Our starting design is a 79-residue minibinder that rests its first and third helices against eukaryotic translation initiation factor 5A from a diatom.

Target: MSDSEDYHIESTDAGASATIPMEAGQIKKGGYMMIKGKPCKVLSISVSKTGKHGHAKCNFTAVDIFTGKKLEDMIPSSHGTTVPIVNKSDWEIIDIEGDALTLMDEGGNQKTDLNLPTVPETMAEEIREAWSGGENQITVSVQSAVGIEQIISYKKES

Starting design: QEYYPNPYYIGAAVFRVDNAEEGEYEELYYILERMLYYAEERLEEVEGEDPEEAEELRQIIEVLQLLLEEVEEMMEEAQ

Co-folded model of the target and the binder:
Amino acid sequence: MSDSEDYHIESTDAGASATIPMEAGQIKKGGYMMIKGKPCKVLSISVSKTGKHGHAKCNFTAVDIFTGKKLEDMIPSSHGTTVPIVNKSDWEIIDIEGDALTLMDEGGNQKTDLNLPTVPETMAEEIREAWSGGENQITVSVQSAVGIEQIISYKKES
Amino acid sequence: QEYYPNPYYIGAAVFRVDNAEEGEYEELYYILERMLYYAEERLEEVEGEDPEEAEELRQIIEVLQLLLEEVEEMMEEAQ
Repeated sequence: MSDSEDYHIESTDAGASATIPMEAGQIKKGGYMMIKGKPCKVLSISVSKTGKHGHAKCNFTAVDIFTGKKLEDMIPSSHGTTVPIVNKSDWEIIDIEGDALTLMDEGGNQKTDLNLPTVPETMAEEIREAWSGGENQITVSVQSAVGIEQIISYKKES
Repeated sequence: QEYYPNPYYIGAAVFRVDNAEEGEYEELYYILERMLYYAEERLEEVEGEDPEEAEELRQIIEVLQLLLEEVEEMMEEAQ
């Protein structure tokens, strides 16, 4: 068998690869990493060594990209860790029924599995009011990583 | 308060730092700076009275400070 991807019934180019392996020393400030099962953005890296030729350890300070909570990890620079694949996509709201959204991207693909954000409660009402007048095109930005999707922002056009 | 930091506002700010275009940097800086201001005000109110909340606020403040540094770097590079 030349590689195991030929056996995957799941898509080899979809959700099957939610993270990629990387050595801790390769991770950069502003990049992403998994800490305690959470997808995080790296905010700060400090490196400590024991002696001139001692093992380098990377001290990461990061923020959970969905909850905004600070997380820290310390990993020897030569050790492996995992990096989440983080995606952004923009969608136009084409229908709202209750809290359920029908979204459409520039390619005409529809998405029906997301609801209006419930926190803060004012955002859902802002979006309903902006959209219900029929005068505005409302675009939401969806962030996805490791099986989590979240509407993180919206903008009113026209 | 309009800019009081909560998980949603902080998560949205993180997203915006990663995805902002040059024309958005000043607004983003302002939003982050205001959230930092309110977090510091709240910390003064609860320090010595609610150690769990105070510790959460110190962590929020650190995150906001680091995000502001990143935005400052982006603004300097864009000039």

Helix 1 runs from the target's loop around P120 to the strand residues Y32, K41 and K88. Helix 3 lies across the target's L43, with glutamates pairing with the target's K29, K41 and K70. Every structure and outcome here is computed, and none has been checked by experiment.

## Position 11, tyrosine

We begin with G to Y at binder position 11, in helix 1, which appears in the model to leave binding about the same. The glycine only grazes the target's I65, G68 and I152. Tyrosine packs against F66, T67, V119 and I152 and hydrogen-bonds to the V119 backbone. But the binder's Y8 loses V119 and P120, so gains and losses may cancel. We keep glycine.

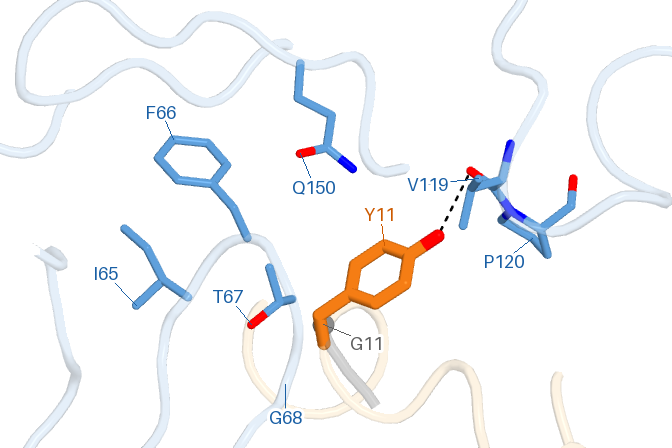
G to Y at position 11 near the target's F66, T67 and V119, with the old side chain gray, the new one orange and target residues blue. The close-ups each come from a single predicted structure, whose polar contacts are dashed; the text follows the consensus of the predictions, so the two can differ.

## Position 8, leucine

Y to L at position 8, also in helix 1, likely makes a looser binder than the best design so far. Tyrosine packs against the target's V119, P120 and M123 and hydrogen-bonds to the I152 backbone. Leucine keeps only V119, presumably lacking the reach and the hydroxyl, so tyrosine stays.

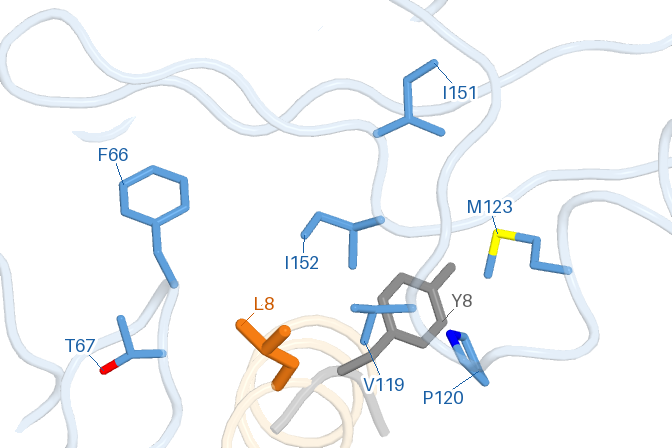
Y to L at position 8, with the target's V119, P120, M123 and I152.

## Position 62, arginine

With E to R at position 62, in helix 3, predicted binding trails the best design so far. Glutamate forms a salt bridge with the target's K70, although it sits near the negative E72. Arginine merely packs against K70, and trading opposite charges for like ones probably explains the drop.

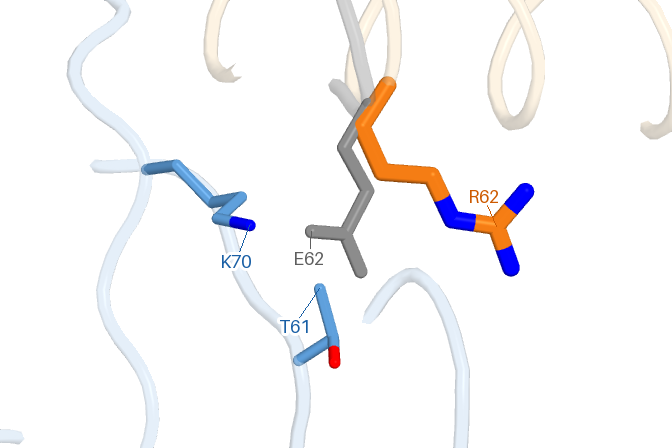
E to R at position 62, with the target's T61 and K70.

## Position 63, tyrosine

V to Y at binder position 63 is expected to impair binding severely. This helix 3 valine nestles against the target's L43, V63 and K70. With tyrosine, the model cannot place the binder reliably, so we have no new contacts to read. The ring may simply be too large.

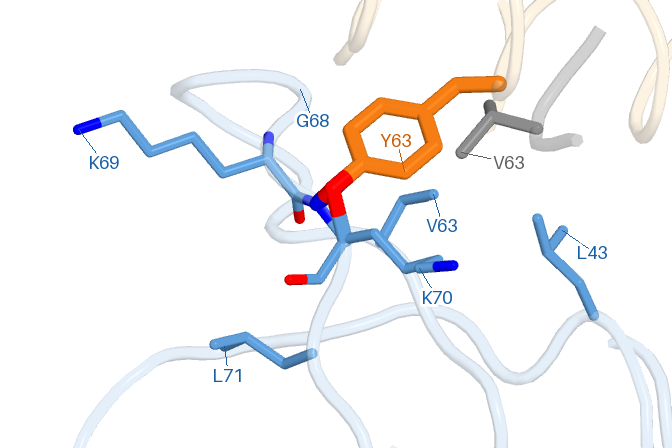
V to Y at binder position 63, with the target's L43, V63 and K70.

## Position 67, phenylalanine

For L to F at position 67, one turn along, the prediction is much weaker binding. Leucine rests on the target's L43. Phenylalanine touches K41 as well, but the binder's V14 loses the target's V63. Perhaps the ring disturbs how the two helices sit together on the target.

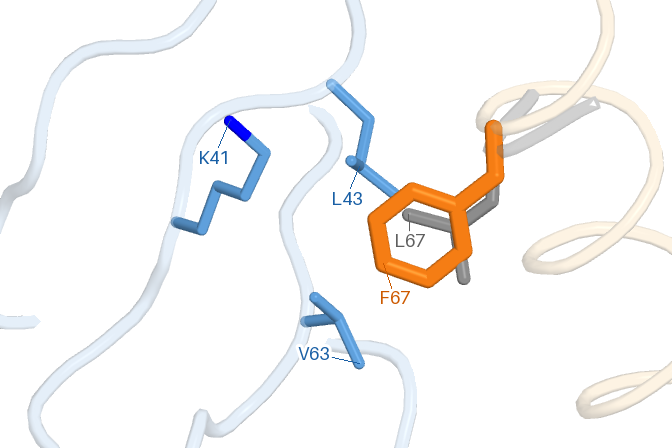
L to F at position 67, with the target's K41, L43 and V63.

## Position 15, leucine

Next we model F to L at position 15, in helix 1, and it appears to weaken binding greatly. Phenylalanine lies against the target's K88, S141, Q143 and I152, and leucine keeps all but S141. That small change hardly explains so large a drop, though a flat ring may fit this surface more closely.

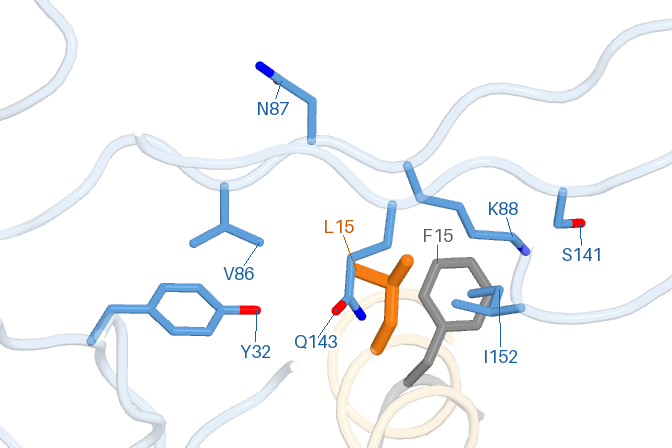
F to L at position 15, with the target's K88, S141, Q143 and I152.

## Position 15, glutamine

F to Q at the same position likely gives a far looser binder than the best design so far. Glutamine hydrogen-bonds to the target's Q143 and still touches I152, but gives up K88 and S141, while the binder's L67 loses the target's L43. Together, these two designs suggest that the aromatic ring matters, and we keep it.

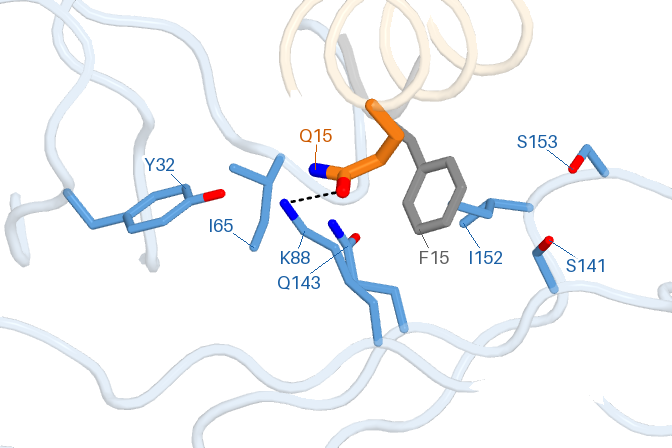
F to Q at position 15, with the target's K88, S141, Q143 and I152.

## Position 67, isoleucine

With L to I at position 67, computed binding falls short of the best design so far. Both side chains touch the target's L43, but the binder's V14 again loses the target's V63. Since a larger residue and a differently branched one share that loss, leucine's particular shape seems to matter.

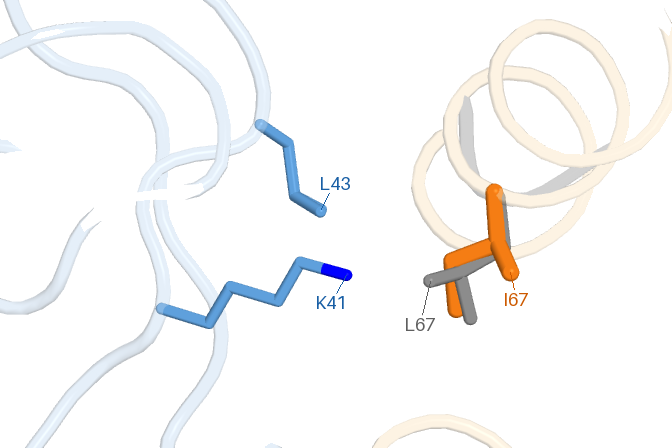
L to I at position 67, with the target's K41 and L43.

## Position 62, glutamine

E to Q at position 62 probably impairs binding, the model says. The salt bridge to the target's K70 becomes a hydrogen bond, and the binder's L66 loses the target's S44. Taken with arginine, this suggests that a negative charge suits the position, so glutamate stays.

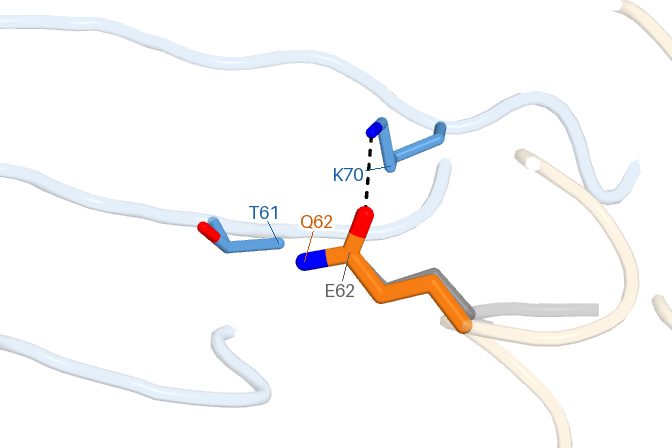
E to Q at position 62, with the target's T61 and K70.

## Position 66, arginine

For L to R at position 66, in helix 3, the predicted result is sharply weakened binding. Both residues pack against the target's L43 and S44, and the binder's Y8 even gains a hydrogen bond to the target's I151 backbone. The contacts do not explain the loss, though a positive charge may sit poorly beside greasy L43 on a lysine-rich face.

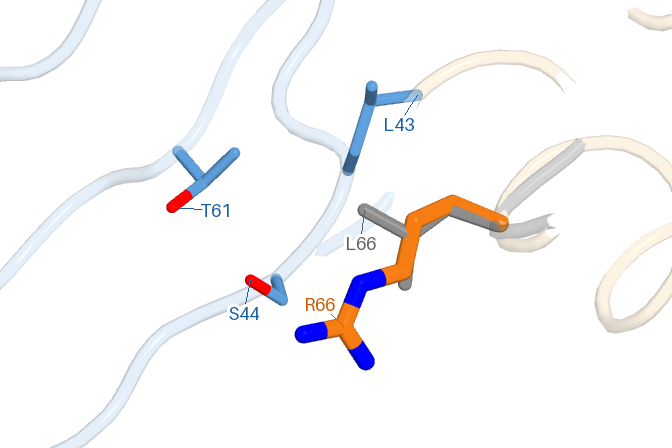
L to R at position 66, with the target's L43, S44 and T61.

## Position 18, leucine

Modeling D to L at position 18, in helix 1, points to far poorer binding. Aspartate hydrogen-bonds to the target's Y32 and forms a salt bridge with K41. Leucine can do neither, and no trustworthy bound arrangement emerges. These target residues seem to need a polar partner.

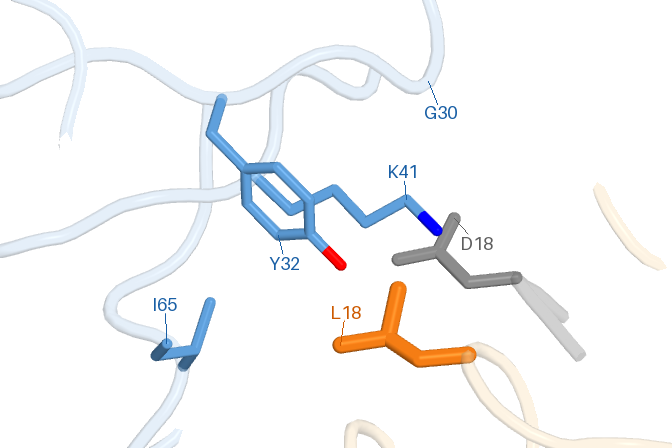
D to L at position 18, with the target's Y32 and K41.

## Position 59, glutamate

Q to E at position 59, in helix 3, likely leaves the binder about as tight as the best design so far. Both side chains simply pack against the target's K70, and the added charge forms no salt bridge. The starting design remains our reference.

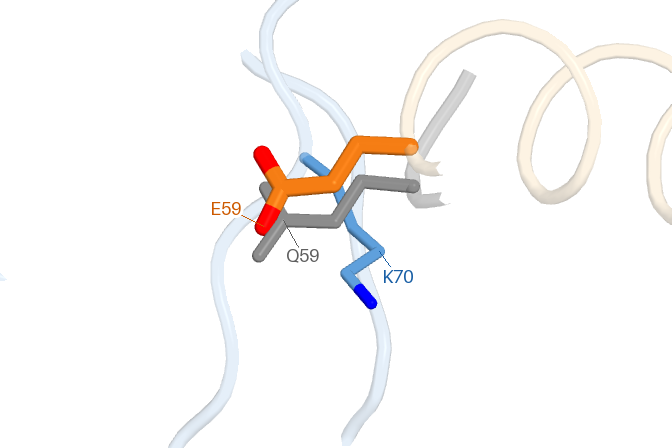
Q to E at position 59, with the target's K70.

## Position 18, asparagine

With D to N at position 18, predicted binding surpasses the best design so far. Asparagine keeps the hydrogen bond to the target's Y32 and the packing on K41, and replaces the K41 salt bridge with a hydrogen bond. Recall leucine here: the site seems to need hydrogen bonding more than charge, and a neutral amide may cost less to pull out of water. We carry N18 forward.

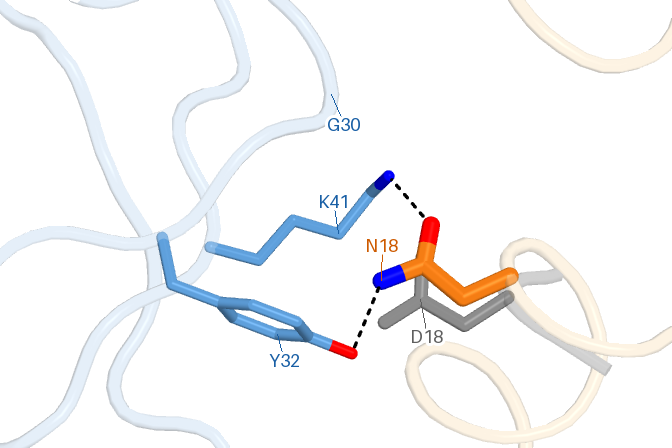
D to N at position 18, with the target's G30, Y32 and K41.

## Position 11, alanine

G to A at position 11, added to N18, is expected to improve binding. Glycine only brushes the target's I65 and I152, whereas alanine packs against F66, although the binder's P7 loses the target's T67. A methyl group may fill the gap without displacing Y8 as tyrosine did, and alanine generally steadies a helix. We carry A11 forward too.

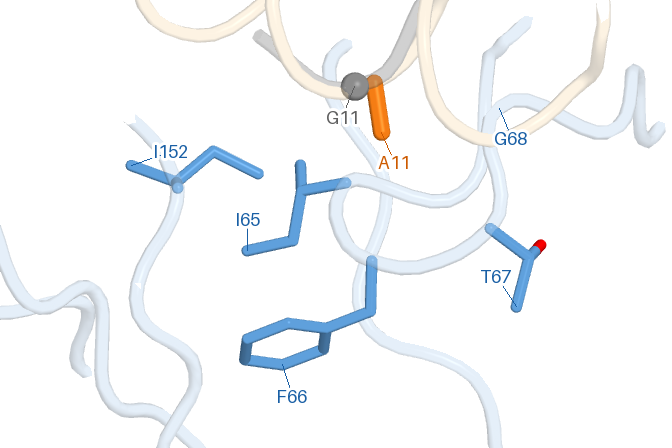
G to A at position 11, with the target's I65, F66, T67 and I152.

## Position 59, aspartate

For Q to D at position 59, the prediction is little change from the best design so far. Aspartate keeps glutamine's packing on the target's K70 and adds a salt bridge, but the binder's E62 stops packing against that lysine. The two acids may be competing for one partner. Glutamine stays.

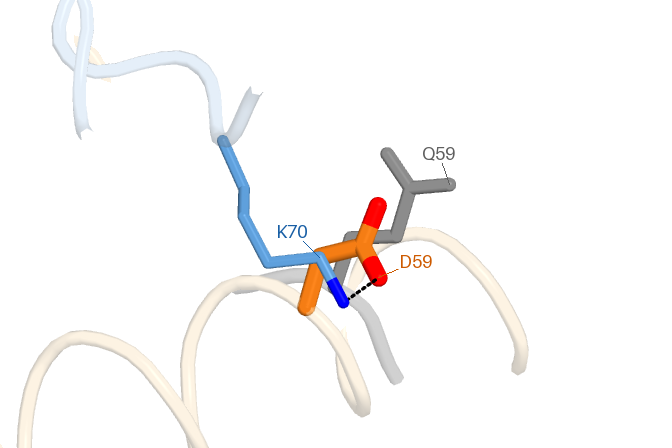
Q to D at position 59, with the target's K70.

## Position 9, leucine

Here we model Y to L at position 9, in helix 1, and binding appears essentially unaffected. In the best design so far, tyrosine touches the target's P120 and hydrogen-bonds to T122. Leucine makes no lasting contact, which suggests those interactions add little. The mutation is not kept.

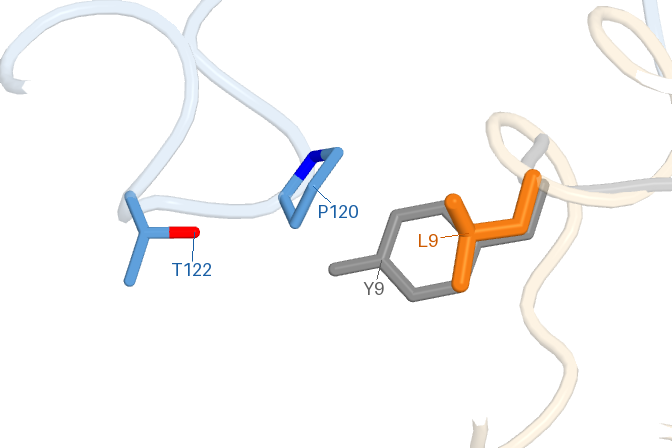
Y to L at position 9, with the target's P120 and T122.

## What this target wants

The best design overall carries D to N at position 18 and G to A at position 11. Its interface is modeled with confidence, and it is predicted to bind better than the start.

Final design: QEYYPNPYYIAAAVFRVNNAEEGEYEELYYILERMLYYAEERLEEVEGEDPEEAEELRQIIEVLQLLLEEVEEMMEEAQ

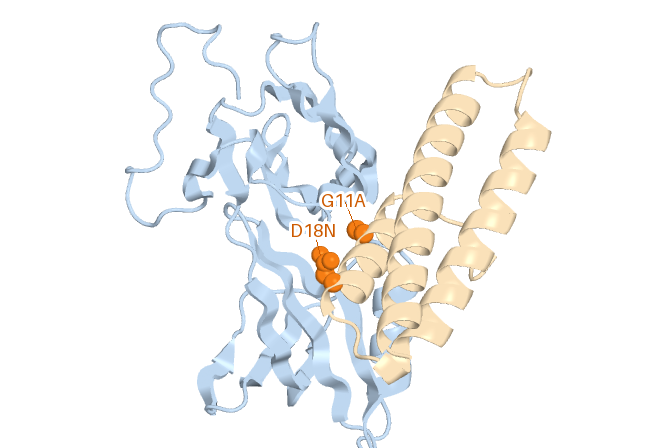
The final complex, with the target pale blue, the binder pale orange and the side chains changed from the start as orange spheres.

On helix 1, the predictions favor tyrosine at 8 beside the target's V119, a small alanine at 11 against F66, and an aromatic ring at 15 among K88, S141, Q143 and I152. At 18 they favor a hydrogen-bonding partner for the target's Y32 and K41, with asparagine ahead of aspartate.

On helix 3, they favor valine at 63 and leucines at 66 and 67 around the target's L43, and glutamate at 62 facing its K70. Binder positions 9 and 59 tolerate the changes tried.

They argue against large rings at 63 and 67, isoleucine at 67, arginine at 62 or 66, leucine at 18, and giving up the rings at 8 and 15 or the charge at 62. When a mutation adds a contact, check what its neighbors lose.